A methionine on a helix of the Lachnospira FlgN protein sits amid a cluster of hydrophobic side chains from a 76-residue minibinder. All structures and outcomes here are computed rather than measured, with each effect drawn from a comparison of predicted interfaces.

Target sequence: MASLIDSLINIMDDENRQYTALLDLSNNKTAAIVNGNVEQLQEIFGKEQKLIDVITRLETEREACVTDICKILHLSPSEVKVREIVRLLEKKPKEHDALEQSYLNLKNTVKQLTEVNDNNKQLLKQSMDMIEFEINLARNASMAPQTANYGKGAYEENSGLGGGSFDAKQ

Starting binder: SETEEEKETREEAISKLEEDIEKTEDEDAKAIAKRLLKEAKEPDINVYLMLELVKYFVFVAYNRKIDRLLKKSEIL

Structure prediction before any mutation:
């Protein structure tokens, strides 16, 4: 049991290091989006894919470790998460405190990454909206003279094109 | 007016985008990106804006990998 708890701690600490690297890339992505630095964005997404692959492997290892712990404790693996294992260790303060610290560190890093990623998603959408608007202006100026005020009479056509570009049903 | 260097840079950008599109796992996003790239290859006053749009669409598709990762991590 103690060796499995030590293994779980080590896996989660390694996950936290990888998520921290991903968080650093995500902060750099924010700057690249704001500056319109397409070359830097391409580089960042390449590095992100490598980190995602490592994290996915580590999450598989963590799930296997949790399963082994559940077998020893005669618990169902489908119902037990790391949070529940921390609670089960409350009568063993040394193991409890070490695992809880690793769990909270990882949870906090993931929370920070979620916040940065939500912002980056909105910034990417805004960049695409601006580019699509510029394309529509260029097309309308070259194709047909209409009233310059698209916001009153012809607005739905530009909205339809912009919607189509976002409508990847993402 | 387009130099040989400028033509090679444009063709290289298109080739790199084709690779990135093929790596895109979302089939709906891949199909849309392919159509947009085909429009960008035709002579048009918007070719560079269309290439930029395709790049950002690919960026959005790649960013979904992080979304999926974070959703999975909610079950820690």
């Amino acid at each position: 049991m103690a060796s499995l708890i030590d293994s779980l701690i080590n896996i989660m600490d390694d996950e936290n290091r990888q998520y921290t690297a991903l968080l650093d890339l995500s902060n750099n992505k924010t700057a690249a989006i704001v500056n319109g630095n397409v070359e830097q964005l391409q580089e960042i997404f390449g590095k992100e894919q490598k980190l995602i692959d490592v994290i996915t492997r580590l999450e598989t290892e963590r799930e296997a470790c949790v399963t082994d712990i559940c077998k020893i404790l005669h618990l169902s693996p489908s119902e037990v998460k790391v949070r529940e294992i921390v609670r089960l260790l409350e009568k063993k303060p040394k193991e409890h405190d070490a695992l809880e610290q690793s769990y909270l560190n990882l949870k906090n890093t993931v929370k920070q990454l979620t916040e940065v990623n939500d912002n980056n998603k909105q910034l990417l959408k805004q960049s695409m909206d601006m580019i699509e608007f510029e394309i529509n202006l260029a097309r309308n100026a070259s194709m047909a003279p209409q009233t310059a005020n698209y916001g009153k009479g012809a607005y739905e056509e530009n909205s339809g094109l912009g919607g189509g570009s976002f409508d990847a049903k993402q | 007016s387009e130099t040989e260097e400028e033509k090679e840079t444009r063709e290289e950008a298109i080739s790199k985008l084709e690779e990135d599109i093929e790596k895109t796992e979302d089939e709906d996003a891949k199909a849309i990106a392919k159509r947009l790239l085909k429009e960008a290859k035709e002579p048009d006053i918007n070719v560079y804006l269309m290439l930029e749009l395709v790049k950002y669409f690919v960026f959005v598709a790649y960013n979904r990998k992080i979304d999926r990762l974070l959703k999975k991590s909610e079950i820690l």

That methionine is target M128, and it meets L53, Y56, F57 and V60 on the binder's third helix. Mutations are always in the binder, on this helix unless noted. Each variant is made from and compared with the reference, the best design so far.

Y56A/L70I has lower predicted affinity than the start. The tyrosine lies against target L41, L124, S127, M128 and I131, whereas alanine only grazes L124 and M128. Isoleucine at 70 keeps target L113 and T114 and trades N117 for V110. The missing ring is the likelier cause, though the pairing leaves that open.

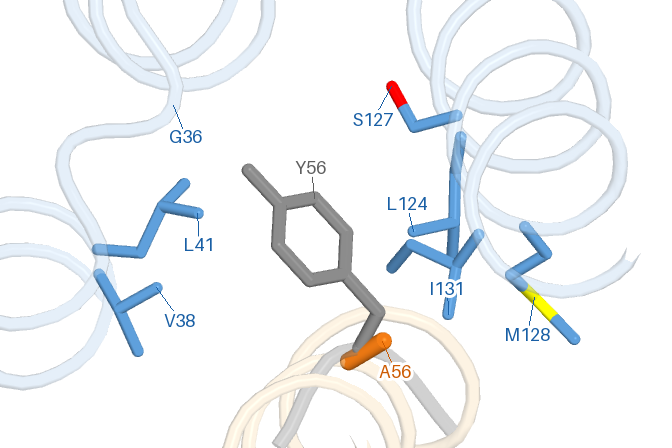
Y56A near target L41, L124, M128 and I131, with the old side chain gray, the new one orange and target residues blue. The close-ups each come from a single predicted structure, whose polar contacts are dashed; the text follows the consensus of the predictions, so the two can differ.

With E52S/F59R, computed binding goes down sharply. In the reference, binder E52 rests on target I131, and binder F59 nestles among target V38, L41, Q42 and F45. The variant cannot be placed reliably, but a charged arginine plausibly suits that largely nonpolar patch poorly.

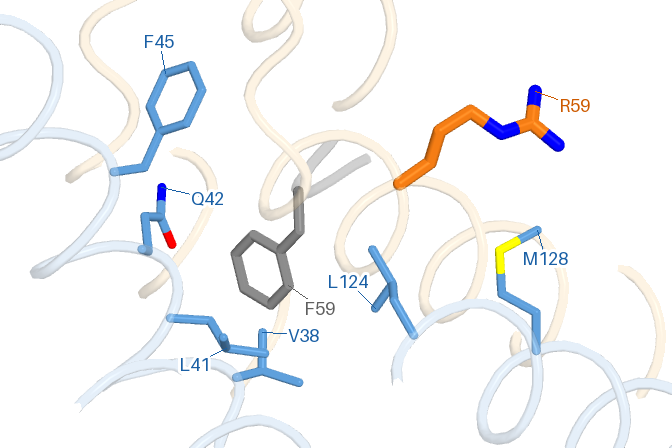
F59R beside target V38, L41, Q42 and F45.

Y56F/N63V is predicted to be strongly deleterious. It removes the tyrosine's hydroxyl and the amide through which binder N63 hydrogen-bonds to target K29 and N117. Valine's branching is also unfavorable in helices, but no dependable complex emerges to show which change matters.

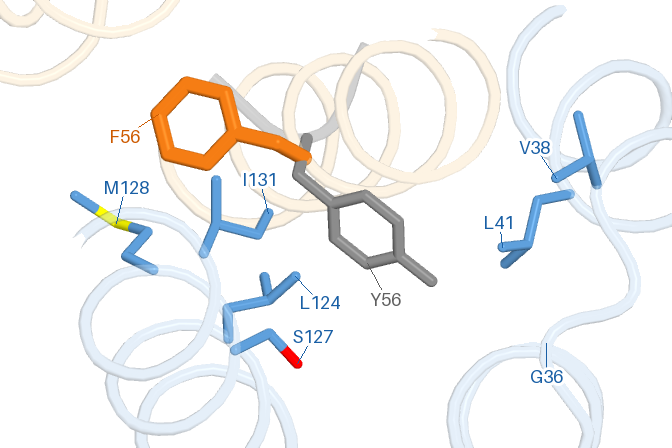
Y56F among target L41, L124, S127, M128 and I131.

Y56F/K72R underperforms in silico. Phenylalanine keeps most of the tyrosine's neighbors but loses target L41. Arginine at 72 adds a hydrogen bond to target T56 and a salt bridge to target E59, where lysine has no lasting partner. A decline despite these gains suggests that the hydroxyl helps seat the ring.

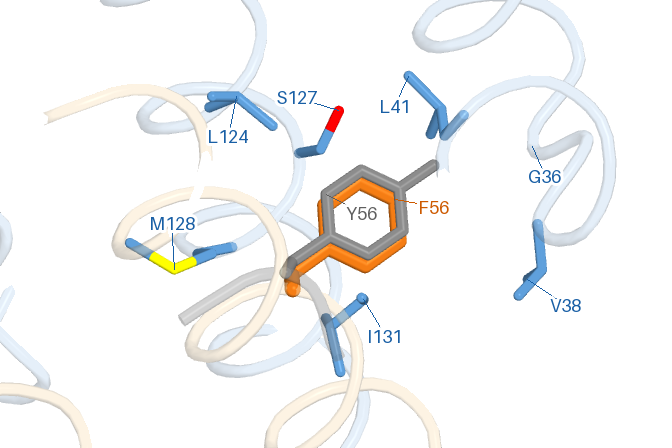
Y56F with target V38, L41, L124 and S127.

Predicted affinity is much lower for L70Q/L76G. Binder L70 ordinarily fits against target L113, T114 and N117, while the terminal L76 only brushes the target. The variant's placement is uncertain; a polar amide at the packed position seems more likely to be costly than trimming the tail.

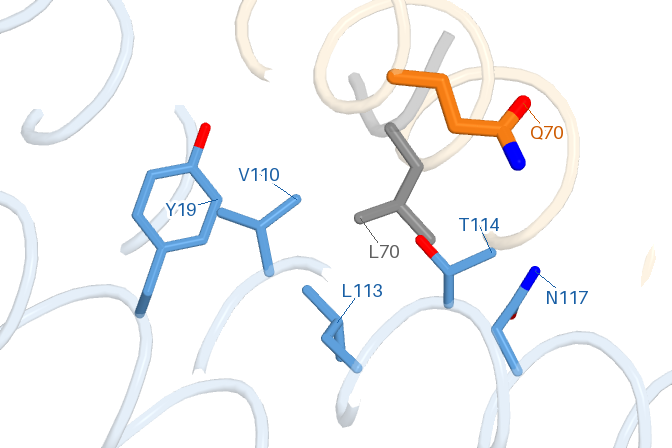
L70Q facing target Y19, L113, T114 and N117.

L53G/I75R falls far below the reference in silico. Glycine removes a leucine lying across target M128, I131 and E132, and may loosen the helix. Binder I75, in the tail, has no stable contact in the reference. Without a trustworthy model of the variant, neither mutation can be cleared.

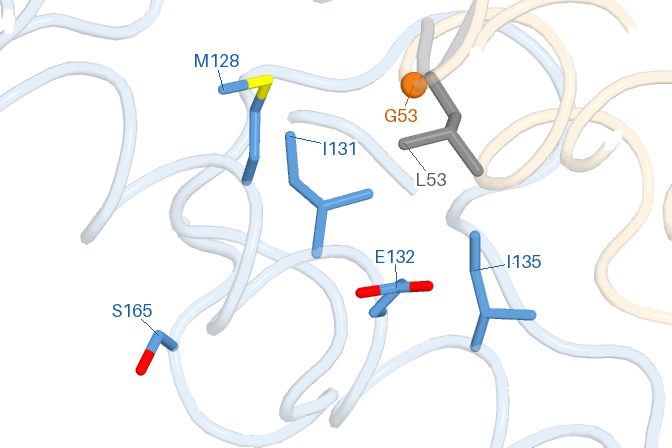
L53G alongside target M128, I131, E132 and I135.

For Y62Q/N63A, computed binding goes up, and both mutations enter the reference. Glutamine retains the tyrosine's contact with target F45, hydrogen-bonds to its backbone and reaches target E48. Alanine gives up the asparagine's side-chain bonds to target K29 and N117, but bonds to N117 through its backbone and touches target K121. Binder V58 also meets target F45. Smaller, helix-friendly residues may let the helix settle better, although neither earns the credit alone.

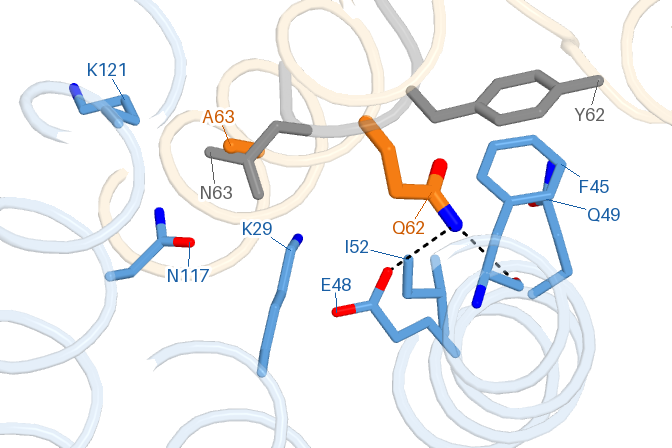
Y62Q and N63A with target K29, F45, E48, N117 and K121.

D20Q/V60A is predicted to be neutral and is not kept. Position 20, on the binder's first helix, touches target F45 either way. Alanine at 60 loses target L124 but holds M128, hinting that valine's extra methyl groups add little.

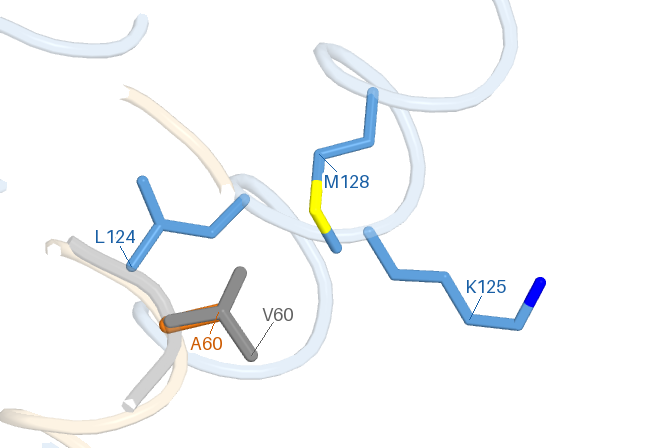
V60A near target L124, K125 and M128.

D67E/E74G leaves predicted affinity about level, so the reference stands. Glutamate at 67 preserves both the salt bridge to target K121 and the like-charge approach to target D118. Glycine at 74 removes the tail's salt bridge to target K81, apparently at little cost, as is common for exposed ion pairs.

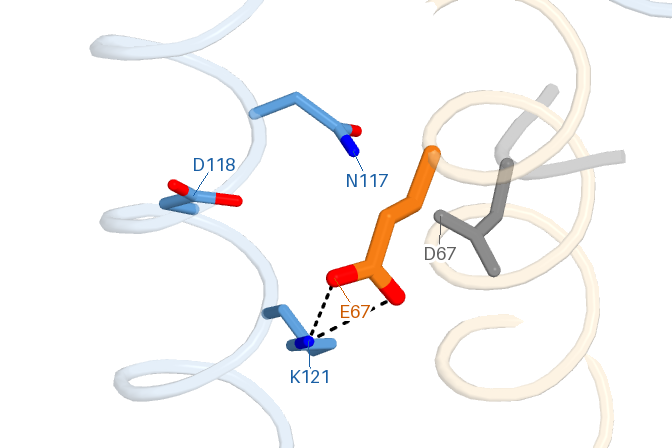
D67E next to target N117, D118 and K121.

L69M/E74G roughly matches the reference in silico and does not replace it. Methionine keeps leucine's contacts with target I52 and I55 and extends to Y19, while glycine only skims target K81. Either hydrophobic side chain seems adequate at 69.

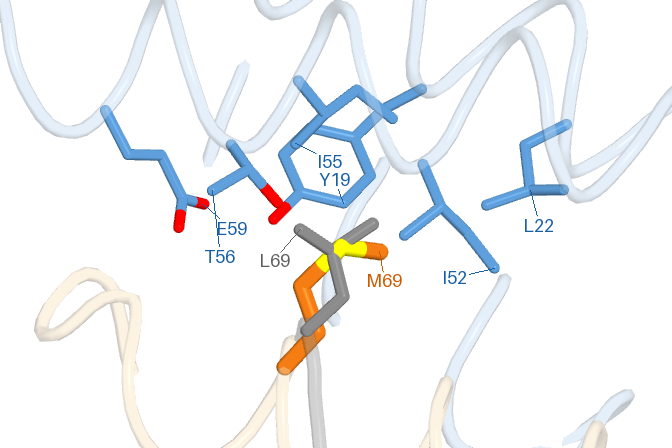
L69M against target Y19, I52 and I55.

With L49K/D67N, computed binding hardly moves, and the reference is unchanged. Lysine turns leucine's packing against target E134 into a salt bridge and still leans on target I135. Asparagine at 67 loses both the attraction to target K121 and the repulsion from D118. These gains and losses may cancel.

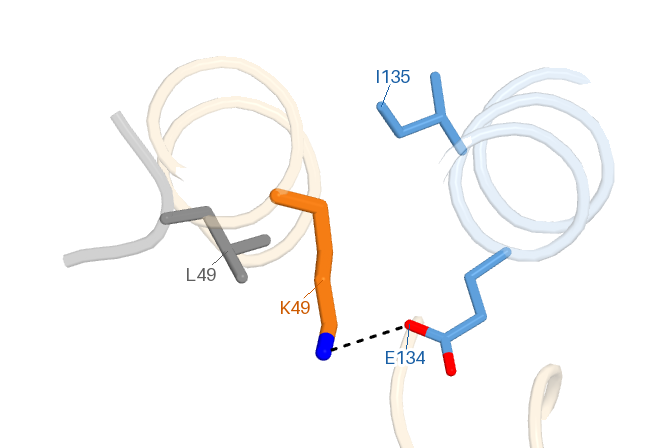
L49K beside target E134 and I135.

L49T/K55M is predicted to be deleterious. Threonine touches target I135 but no longer E134, while methionine keeps lysine's contacts with target V38 and Q42. Since leucine and lysine both appear acceptable at 49, threonine's shorter reach or weaker helix preference may be responsible, though the lost charge at 55 could also matter.

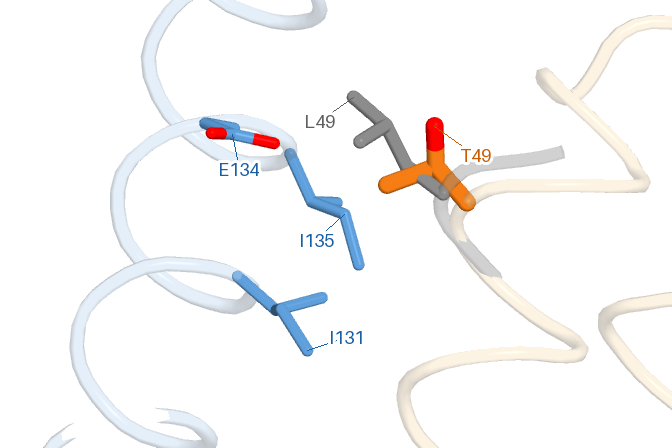
L49T with target I131, E134 and I135.

Predicted affinity is lower for E25R/F59T. Arginine at 25, in a previously unengaged binder loop, forms a salt bridge with target D53. Threonine at 59 retains target L124 but loses V38, L41 and Q42. As with arginine there, the result is consistent with this patch preferring a large hydrophobic group.

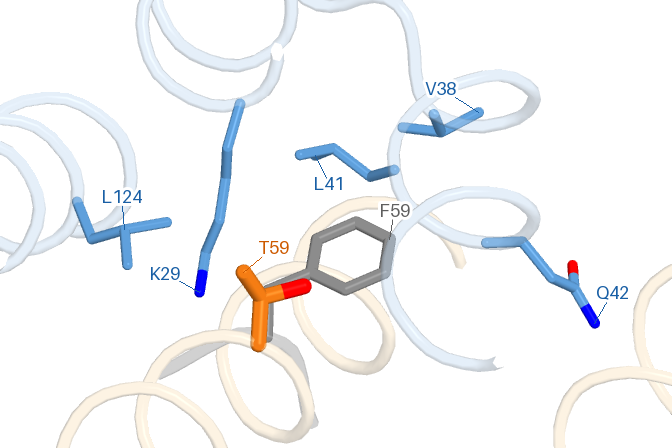
F59T among target V38, L41, Q42 and L124.

V60Y/E74G outperforms the reference by a wide margin in silico, and both mutations carry forward. Valine reaches only target L124 and M128, whereas tyrosine also lies along K121 and K125, whose long aliphatic stems can support a ring. Elsewhere, binder R35 gains a salt bridge to target E132. Glycine again gives up the bridge to target K81; since it also appears in neutral variants, tyrosine is the probable source of the gain.

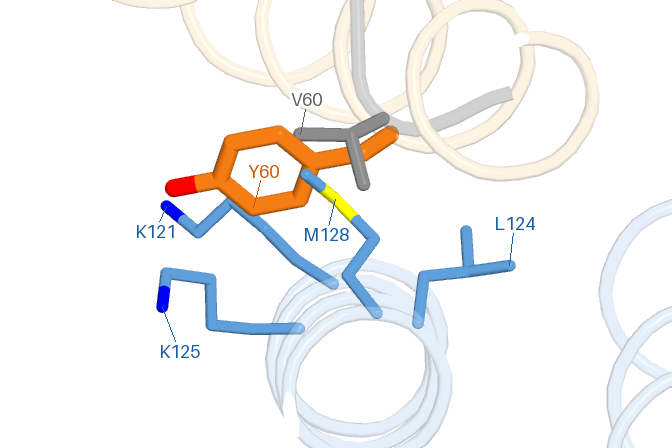
V60Y facing target K121, L124, K125 and M128.

With Y60V/G74Q, computed binding goes down steeply. Valine withdraws from target K121 and K125, and binder R35 loses its salt bridge. Glutamine at 74 makes only glancing contact with target K81, as glycine does. This reinforces the inference that the ring at 60 matters.

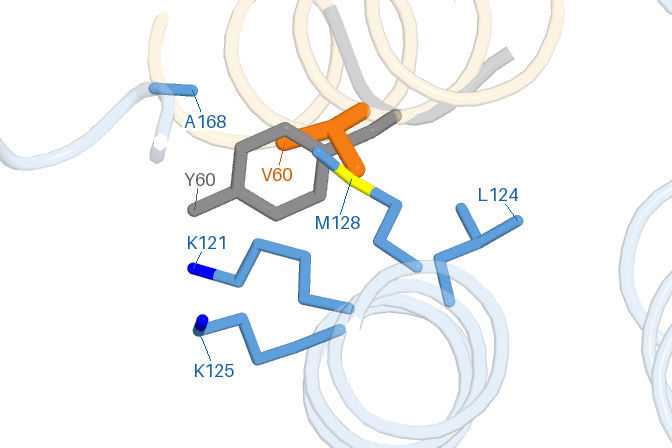
Y60V near target K121, L124, K125 and M128.

The best design overall is V60Y/Y62Q/N63A/E74G, with a confidently modelled interface and much higher predicted affinity than the start.

Final binder: SETEEEKETREEAISKLEEDIEKTEDEDAKAIAKRLLKEAKEPDINVYLMLELVKYFVFYAQARKIDRLLKKSGIL

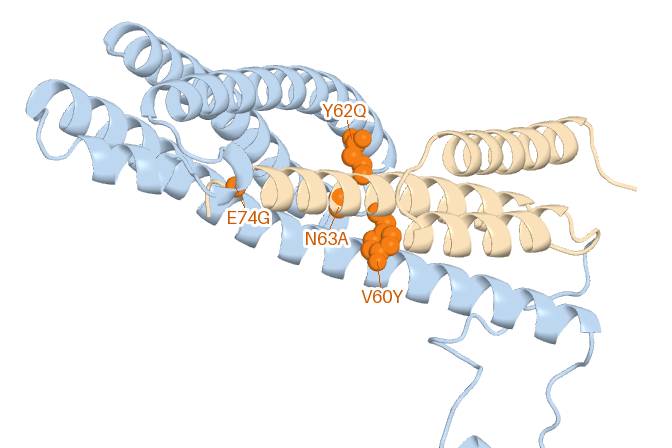
The final complex, with the target pale blue, the binder pale orange and side chains that differ from the start as orange spheres.

Against this target, the predictions favor a long helix with a substantial aromatic face: binder Y56 against target L41, L124 and I131, binder F59 in the patch around target V38 and F45, and binder Y60 spanning target K121 to M128. Leucines at binder 53 and 70 extend the hydrophobic surface in both directions, and glutamine at 62 with alanine at 63 is the preferred pair between the aromatics and position 70. There is more freedom at binder 49 (leucine or lysine), 69 (leucine or methionine), 67 and 74.

Because the mutations come in pairs, these assignments remain inferences. They argue against shrinking the aromatics, putting charge at 59 or a polar group at 70, and placing glycine at 53, threonine at 49 or valine at 63. In these models, an added peripheral salt bridge does not rescue a variant that gives up central packing.